# Designing a minibinder against a DUF3077 domain-containing protein

The target is a DUF3077 domain-containing protein from Candidatus Competibacteraceae bacterium.

Target sequence: MTDHSNSNPGRKPVAEMPLPPTQEPGCGDLHQARITLEHELGLAQHASRSAVDILQQALYLMQQIESGNKPTKLLSTVADHIRSALALLDNEVTRD

Starting binder: MAAARSAAKDPAAAQLPAMLEAMMFLLPFILSEADDDHYDAASGSSKPYSPEERQRRLKQYQDDEDEFEEVQEKLDQIARLIL

Structure prediction before any mutation:
Amino acid sequence: MTDHSNSNPGRKPVAEMPLPPTQEPGCGDLHQARITLEHELGLAQHASRSAVDILQQALYLMQQIESGNKPTKLLSTVADHIRSALALLDNEVTRD
Amino acid sequence: MAAARSAAKDPAAAQLPAMLEAMMFLLPFILSEADDDHYDAASGSSKPYSPEERQRRLKQYQDDEDEFEEVQEKLDQIARLIL
Repeated sequence: MTDHSNSNPGRKPVAEMPLPPTQEPGCGDLHQARITLEHELGLAQHASRSAVDILQQALYLMQQIESGNKPTKLLSTVADHIRSALALLDNEVTRD
Repeated sequence: MAAARSAAKDPAAAQLPAMLEAMMFLLPFILSEADDDHYDAASGSSKPYSPEERQRRLKQYQDDEDEFEEVQEKLDQIARLIL
């Protein structure tokens, strides 16, 4: 059987009627890959935006330290911010 | 997948190279300012430190210098990830 249960002739892939048909090897595999990719892209964008925010705060602190407006002991806070941003970005890069 | 992390593709991440360049530009100037906390006792503050306090501040300055080196290393790592 081509079969209904597995690739019915004339059978519409039910999950893919709004999608372009059908050359896809199994609608589940491409759909699941797309969902996984969209979820991972969303996580990466959030991590990148969080890293940007953290690095902006670190840059602000570095500028204040350089100008003499804040004490250099805040360099450890700058390092903490940079570690946090690196962890966000590195987790996205090294995680496969 | 390395390709999925091209920071140049994400508009939010497009700020990262410029921010990293600014931070790397500022680090040497901050190192020359790092002596302010160590130096306060000698030049700006008229309050002399006891020998024990001076040793604690010297250790603190060495710890701050180690943090500076770590900051430099982490910025280099971030630059490699996105440049």

Every structure and binding effect described here is a computed prediction, and none has been measured.

1. What do A8L, M23A and E69R do to the starting binder? Together they are predicted to be harmful. They enlarge a loop residue, trim a methionine in helix 2 and reverse a charge in helix 3. Neither version can be placed reliably on the target, so no contact explains the result.

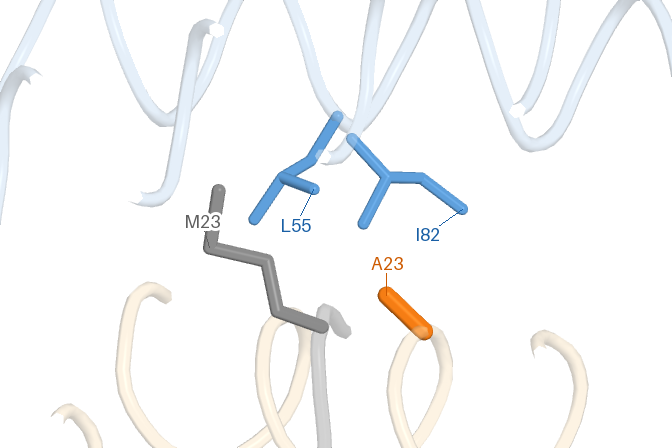
M23A near target Leu55 and Ile82, with the old binder overlaid on the new pose; the old side chain is gray, the new one orange and target residues blue. In every panel, a dashed line is a polar contact in that particular model; the description keeps to bonds found in a majority of the models.

2. How does the starting binder take M1L, E33L and L75F? This design is predicted to be harmful. Helix 2 trades an acid for a hydrophobic side chain and helix 3 gains an aromatic ring, but the greasier surface yields no dependable interface.

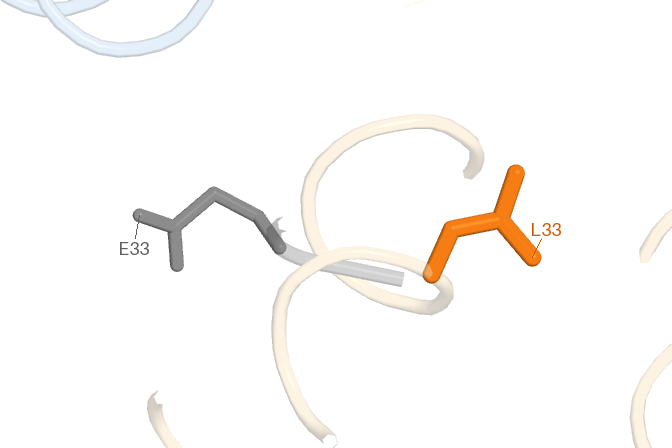
E33L, with the old binder overlaid on the new pose and no target residue close enough to draw.

3. What about M19I, E33Y and L75W? The prediction is again harmful relative to the start. A flexible methionine becomes a branched isoleucine, and large rings arrive at binder positions 33 and 75. Where the binder sits remains uncertain, and so does the cause.

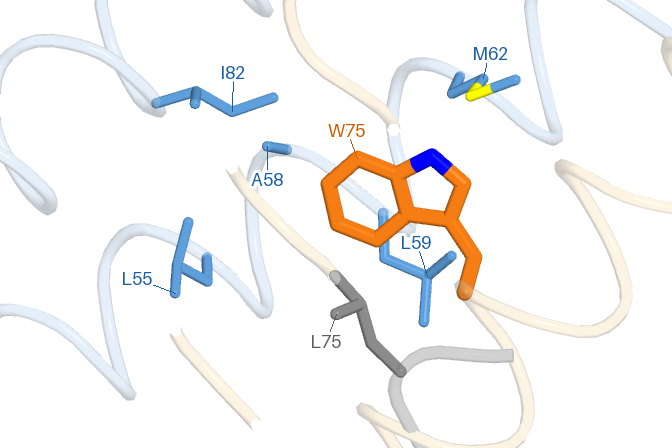
L75W among target Leu55, Ala58, Leu59, Met62 and Ile82, with the old binder overlaid on the new pose.

4. Where do Q15R, E33H and V71T lead? These swaps are predicted to be harmful, leaving the starting binder as the incumbent. They make helix 2 less negative and put a hydroxyl at a hydrophobic position in helix 3, with no trustworthy contacts to interpret.

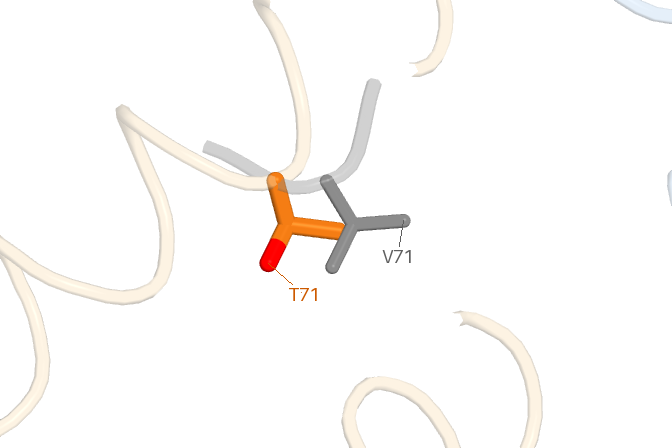
V71T, with the old binder overlaid on the new pose and no target residue within drawing range.

5. What comes of pairing A22R with L27Q? The pair is predicted to be harmful. Both swaps replace nonpolar side chains in helix 2 with polar ones, though without a settled binding mode the loss cannot be traced to either.

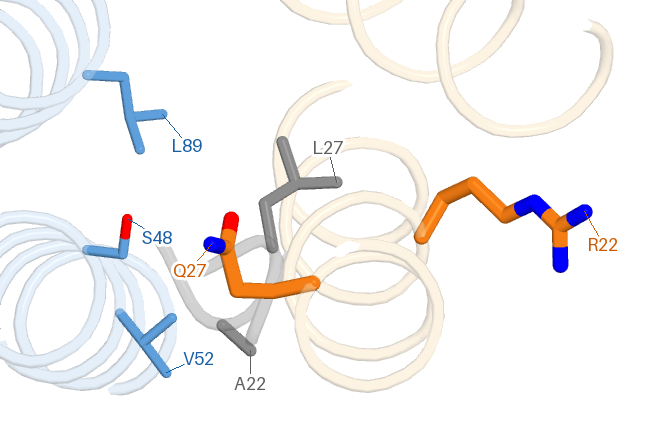
L27Q and A22R with target Ser48, Val52 and Leu89, the old binder overlaid on the new pose.

6. How do A13L, E33K and S43A fare? They are predicted to be very helpful, and this design becomes the incumbent. The binder now has a defined position, with its Leu13 against target Ser48 and its Lys33 against target Ile65 and Glu66. Binder Ala43 makes no lasting contact. Lysine plausibly suits the neighborhood of target Glu66 better than the original glutamate, and the leucine, tyrosine and histidine tried earlier offer little or no positive charge. The longer reach of binder Leu13 may matter too, so no single swap can take the credit.

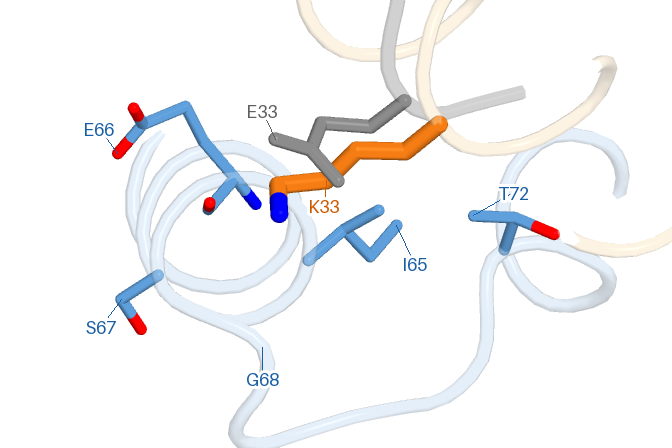
E33K beside target Ile65, Glu66, Ser67, Gly68 and Thr72.

7. What happens when the new incumbent receives M23V and L81V? The result is predicted to be very harmful. Binder Met23 had rested on a hydrophobic patch formed by target Leu55, Ala58, Leu59 and Met62, while binder Leu81 met target Leu89, Asp90 and Val93. With the valines, the binder loses its clear placement. Valine is shorter and less favorable in a helix, so it may fail to fill one or both sites.

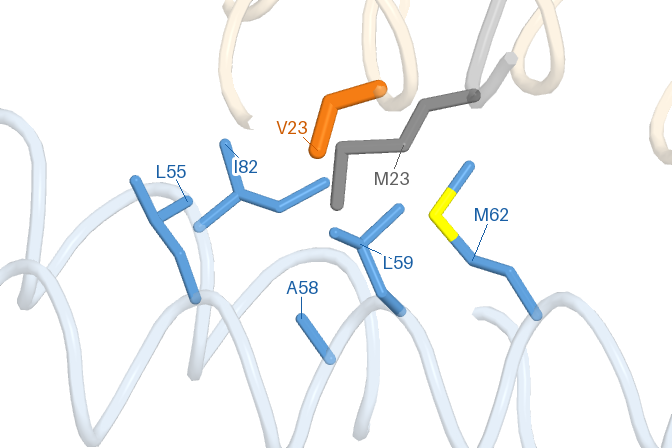
M23V with target Leu55, Ala58, Leu59, Met62 and Ile82.

8. What is the effect of L16R, M19H and F29M? This trio is predicted to be very harmful. In the incumbent, Leu16 touches target Val52 and Leu55, Met19 lies along target Leu55, Gln56 and Leu59, and Phe29 only grazes target Glu66. No reliable complex survives the swaps, perhaps because charged or polar groups are a poor match for the mostly nonpolar surface around target Leu55.

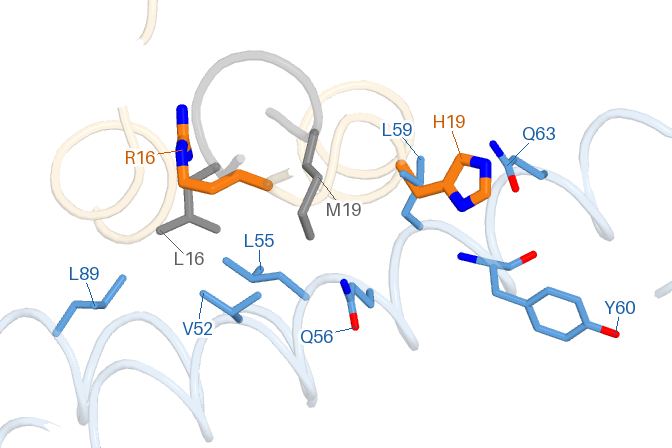
M19H and L16R overlaid on the incumbent's pose, with target Val52, Leu55, Gln56, Leu59, Tyr60, Gln63 and Leu89.

9. And A22Y, L26H and D37H? They are predicted to be strongly harmful. Binder Ala22 had sat against target Leu59, binder Leu26 against target Met62, Gln63 and Glu66, and binder Asp37 had hydrogen-bonded to target Thr72. The new design finds no convincing position. Crowding by tyrosine, weaker packing by histidine and loss of the hydrogen bond are all possible causes.

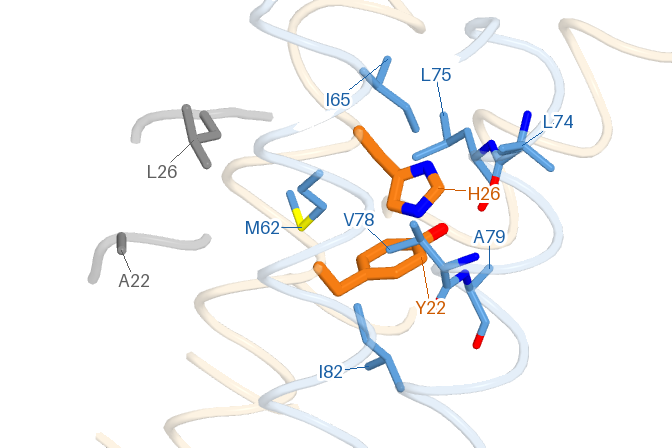
L26H and A22Y overlaid on the incumbent's pose, with target Met62, Ile65, Leu74, Leu75, Val78, Ala79 and Ile82.

10. What follows from D10R with M23A? The combination is predicted to be very harmful. Binder Asp10 had only brushed target Gln45 and Ser48, whereas binder Met23 covered the patch from target Leu55 to Met62. Placement becomes uncertain, as it did with M23V. That suggests position 23 needs a long side chain, although neither shortening is tested alone.

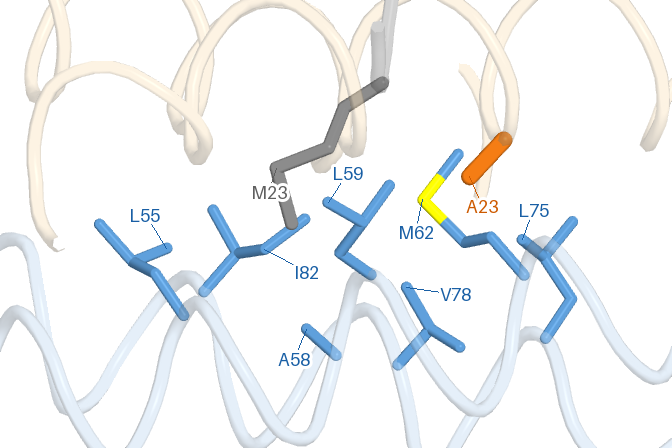
M23A overlaid on the incumbent's pose, with target Leu55, Ala58, Leu59, Met62, Leu75, Val78 and Ile82.

11. How does the incumbent respond to L16V and V71I? The swaps are predicted to be helpful, and both are carried forward. Binder Val71 reached target Leu75 and Ala79; isoleucine, one carbon larger, also reaches target Val78 and Ile82. Binder Val16 keeps target Leu55 but lets go of Val52. Elsewhere, binder Asp10 settles against target Ser48, and binder Ile78 leaves target Leu55. Fuller hydrophobic packing at position 71 is a likely explanation, but the two swaps cannot be separated.

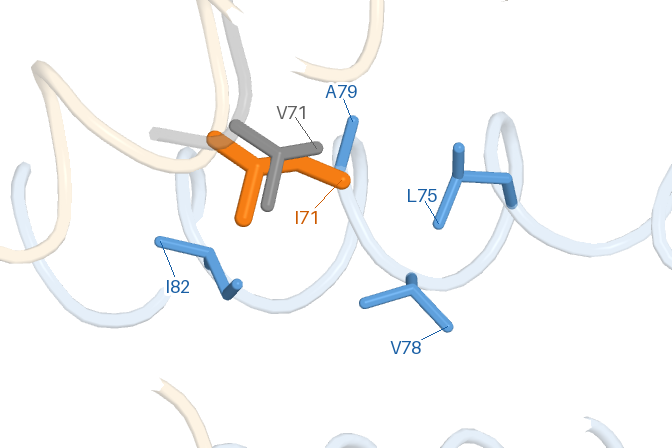
V71I against target Leu75, Val78, Ala79 and Ile82.

12. What do L26Y, D64M and E67Y bring? This design is predicted to be very harmful, and it binds in a different arrangement. Binder Leu26 had met target Met62, Gln63 and Glu66, and binder Glu67 had met target Ser76 and Ala79; neither tyrosine holds a consistent contact. Binder position 64 moves from the edge of target Leu75 to target Glu66. The rings may be too bulky for the earlier fit.

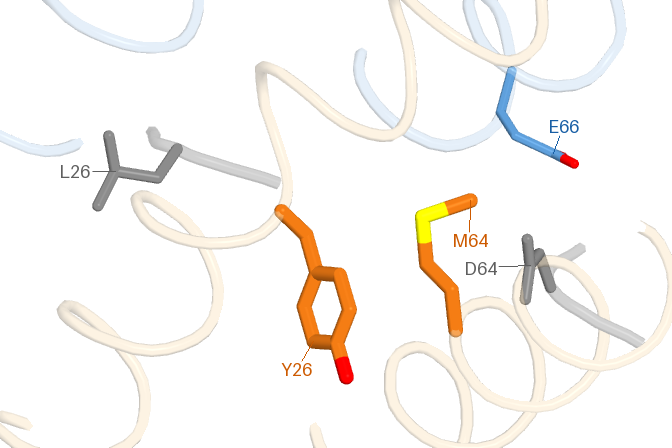
L26Y and D64M with target Glu66, the old binder overlaid on the new pose.

13. What if the swaps are D10H, V16Y and I30Q? They are predicted to be strongly harmful. In the incumbent, Asp10 touches target Gln45 and Ser48 and forms a salt bridge with Arg49, Val16 meets target Leu55, and Ile30 meets target Met62, Ile65 and Glu66. Afterward, no binding mode stands out. Removing the acid, enlarging position 16 or making position 30 polar could each be responsible.

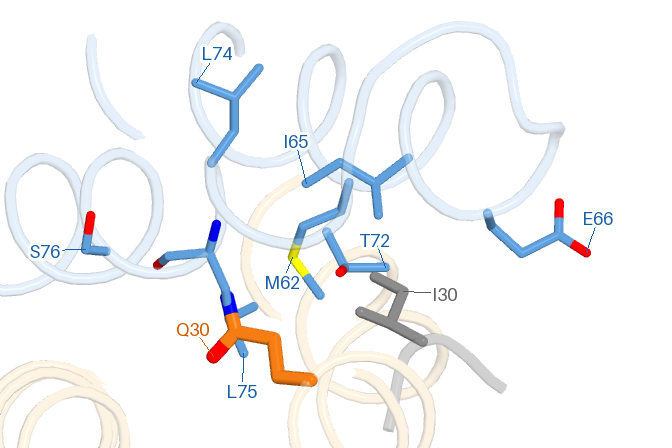
I30Q overlaid on the incumbent's pose, with target Met62, Ile65, Glu66, Thr72, Leu74, Leu75 and Ser76.

14. How do A7L, I30Y and Q77Y turn out? The set is predicted to be very harmful, despite new contacts. Binder position 7 goes from skimming target Leu41 to touching Val93. Binder Tyr30 keeps target Met62 and Ile65, trades Glu66 for Leu75 and hydrogen-bonds to the Met62 backbone. Binder Tyr77 keeps target Leu86 and adds a hydrogen bond to Asp90, while binder Phe29 gains target Glu66. However, binder Asp10 loses target Gln45, Ser48 and Arg49. These contacts do not clearly account for so large a drop.

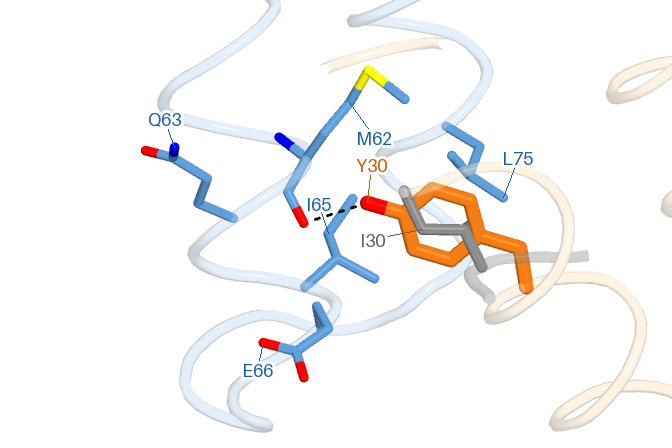
I30Y with target Met62, Gln63, Ile65, Glu66 and Leu75.

15. What about A8L, L27Q and A34I? This design is predicted to be helpful and takes over as the incumbent. Binder Ala34 touched only target Thr72, while isoleucine extends to Leu75 as well. Binder position 8 stays off the interface, and Gln27 gives up leucine's contact with target Met62. Binder Phe29 gains target Glu66, and binder Asp64 now touches and hydrogen-bonds to target Thr72. The added packing may drive the gain. Binder Asp10 loses target Gln45 and the Arg49 salt bridge, so that bridge appears dispensable.

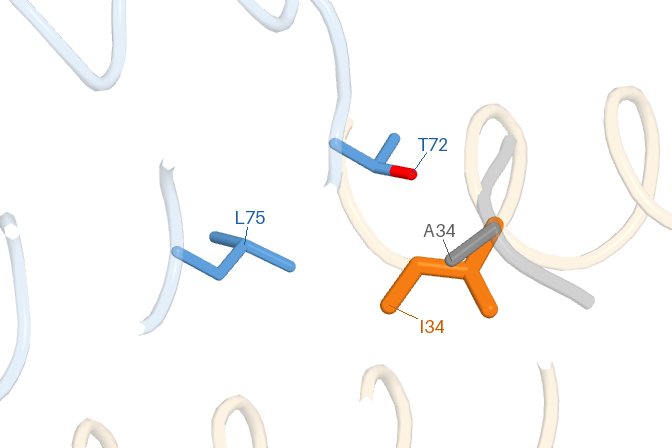
A34I beside target Thr72 and Leu75.

16. Where do A22R, I30L and D64R take this incumbent? They are predicted to be very harmful. Binder Ala22 had touched target Leu59, binder Ile30 had touched target Met62 and Leu75, and binder Asp64 had bonded to target Thr72. The binder shifts, and none of the replacements engages the target consistently. Arginine may be too large at position 22, and it cannot accept a hydrogen bond as an aspartate side chain can.

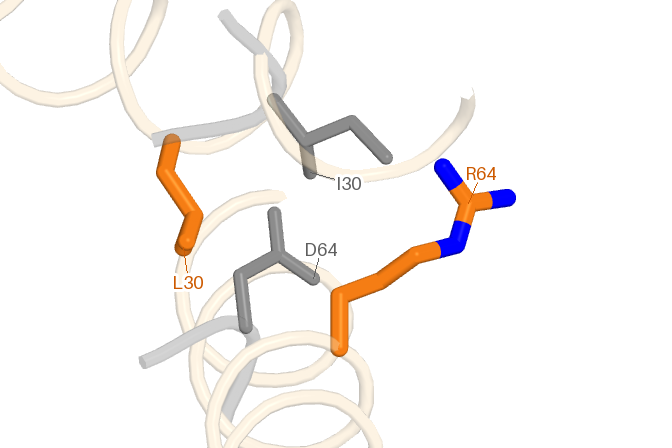
I30L and D64R, with the old binder overlaid on the new pose and no target residue near enough to draw.

17. What results from R5I, A22R and S50A? The prediction is very harmful, so the incumbent stays. Binder positions 5 and 50 have no regular target partner before or after. Position 22 loses target Leu59, and the binder sits differently. Every design with arginine or tyrosine here does worse, which suggests a tight space, though other swaps always come along.

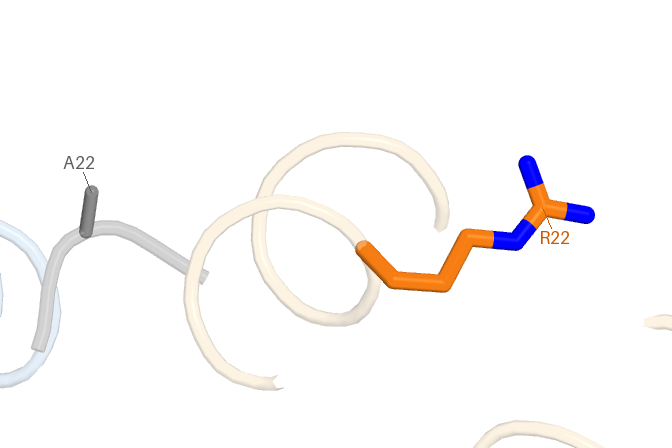
A22R, with the old binder overlaid on the new pose and no target residue close enough to show.

The best overall is design 15, which carries A8L, A13L, L16V, L27Q, E33K, A34I, S43A and V71I. It is predicted to bind far better than the start, through a confidently modelled interface.

Final binder: MAAARSALKDPALAQVPAMLEAMMFLQPFILSKIDDDHYDAAAGSSKPYSPEERQRRLKQYQDDEDEFEEIQEKLDQIARLIL

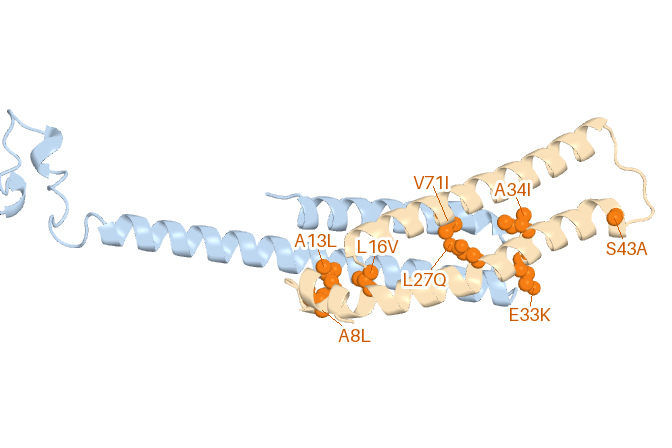
The whole final complex, with the target pale blue, the binder pale orange and side chains that differ from the start as orange spheres.

The predictions favor a binder whose helices 2 and 3 cover the target's hydrophobic helical surface with closely fitted side chains. On helix 2, that means Leu13 against target Ser48 and Leu89, Val16 and Met19 around target Leu55, a small Ala22 facing target Leu59, and a long Met23 spanning target Ala58, Leu59 and Met62. The binder's aliphatic Leu26, Ile30 and Ile34 extend the cover across target Met62 and Leu75. On helix 3, Ile71 fills the patch of target Leu75, Val78, Ala79 and Ile82, while binder Leu75, Ile78, Leu81 and Ile82 continue along target Ile82, Leu86, Leu89 and Val93.

Around that core, the predictions favor complementary polar groups: binder Lys33 beside target Glu66, a salt bridge from binder Glu70 to target Arg83, and hydrogen bonds from binder Asp10, Gln15 and Asp64 to target Ser48, Gln56 and Thr72, respectively.

Since the swaps always come in groups, what to avoid is an inference. The predictions disfavor shortening binder Met23 or Leu81, enlarging Ala22, replacing Asp64, and placing aromatic, charged or polar side chains at binder positions 16, 19, 26 and 30. They favor modest aliphatic growth toward target Leu75 and its neighbors, as with isoleucine at binder positions 34 and 71.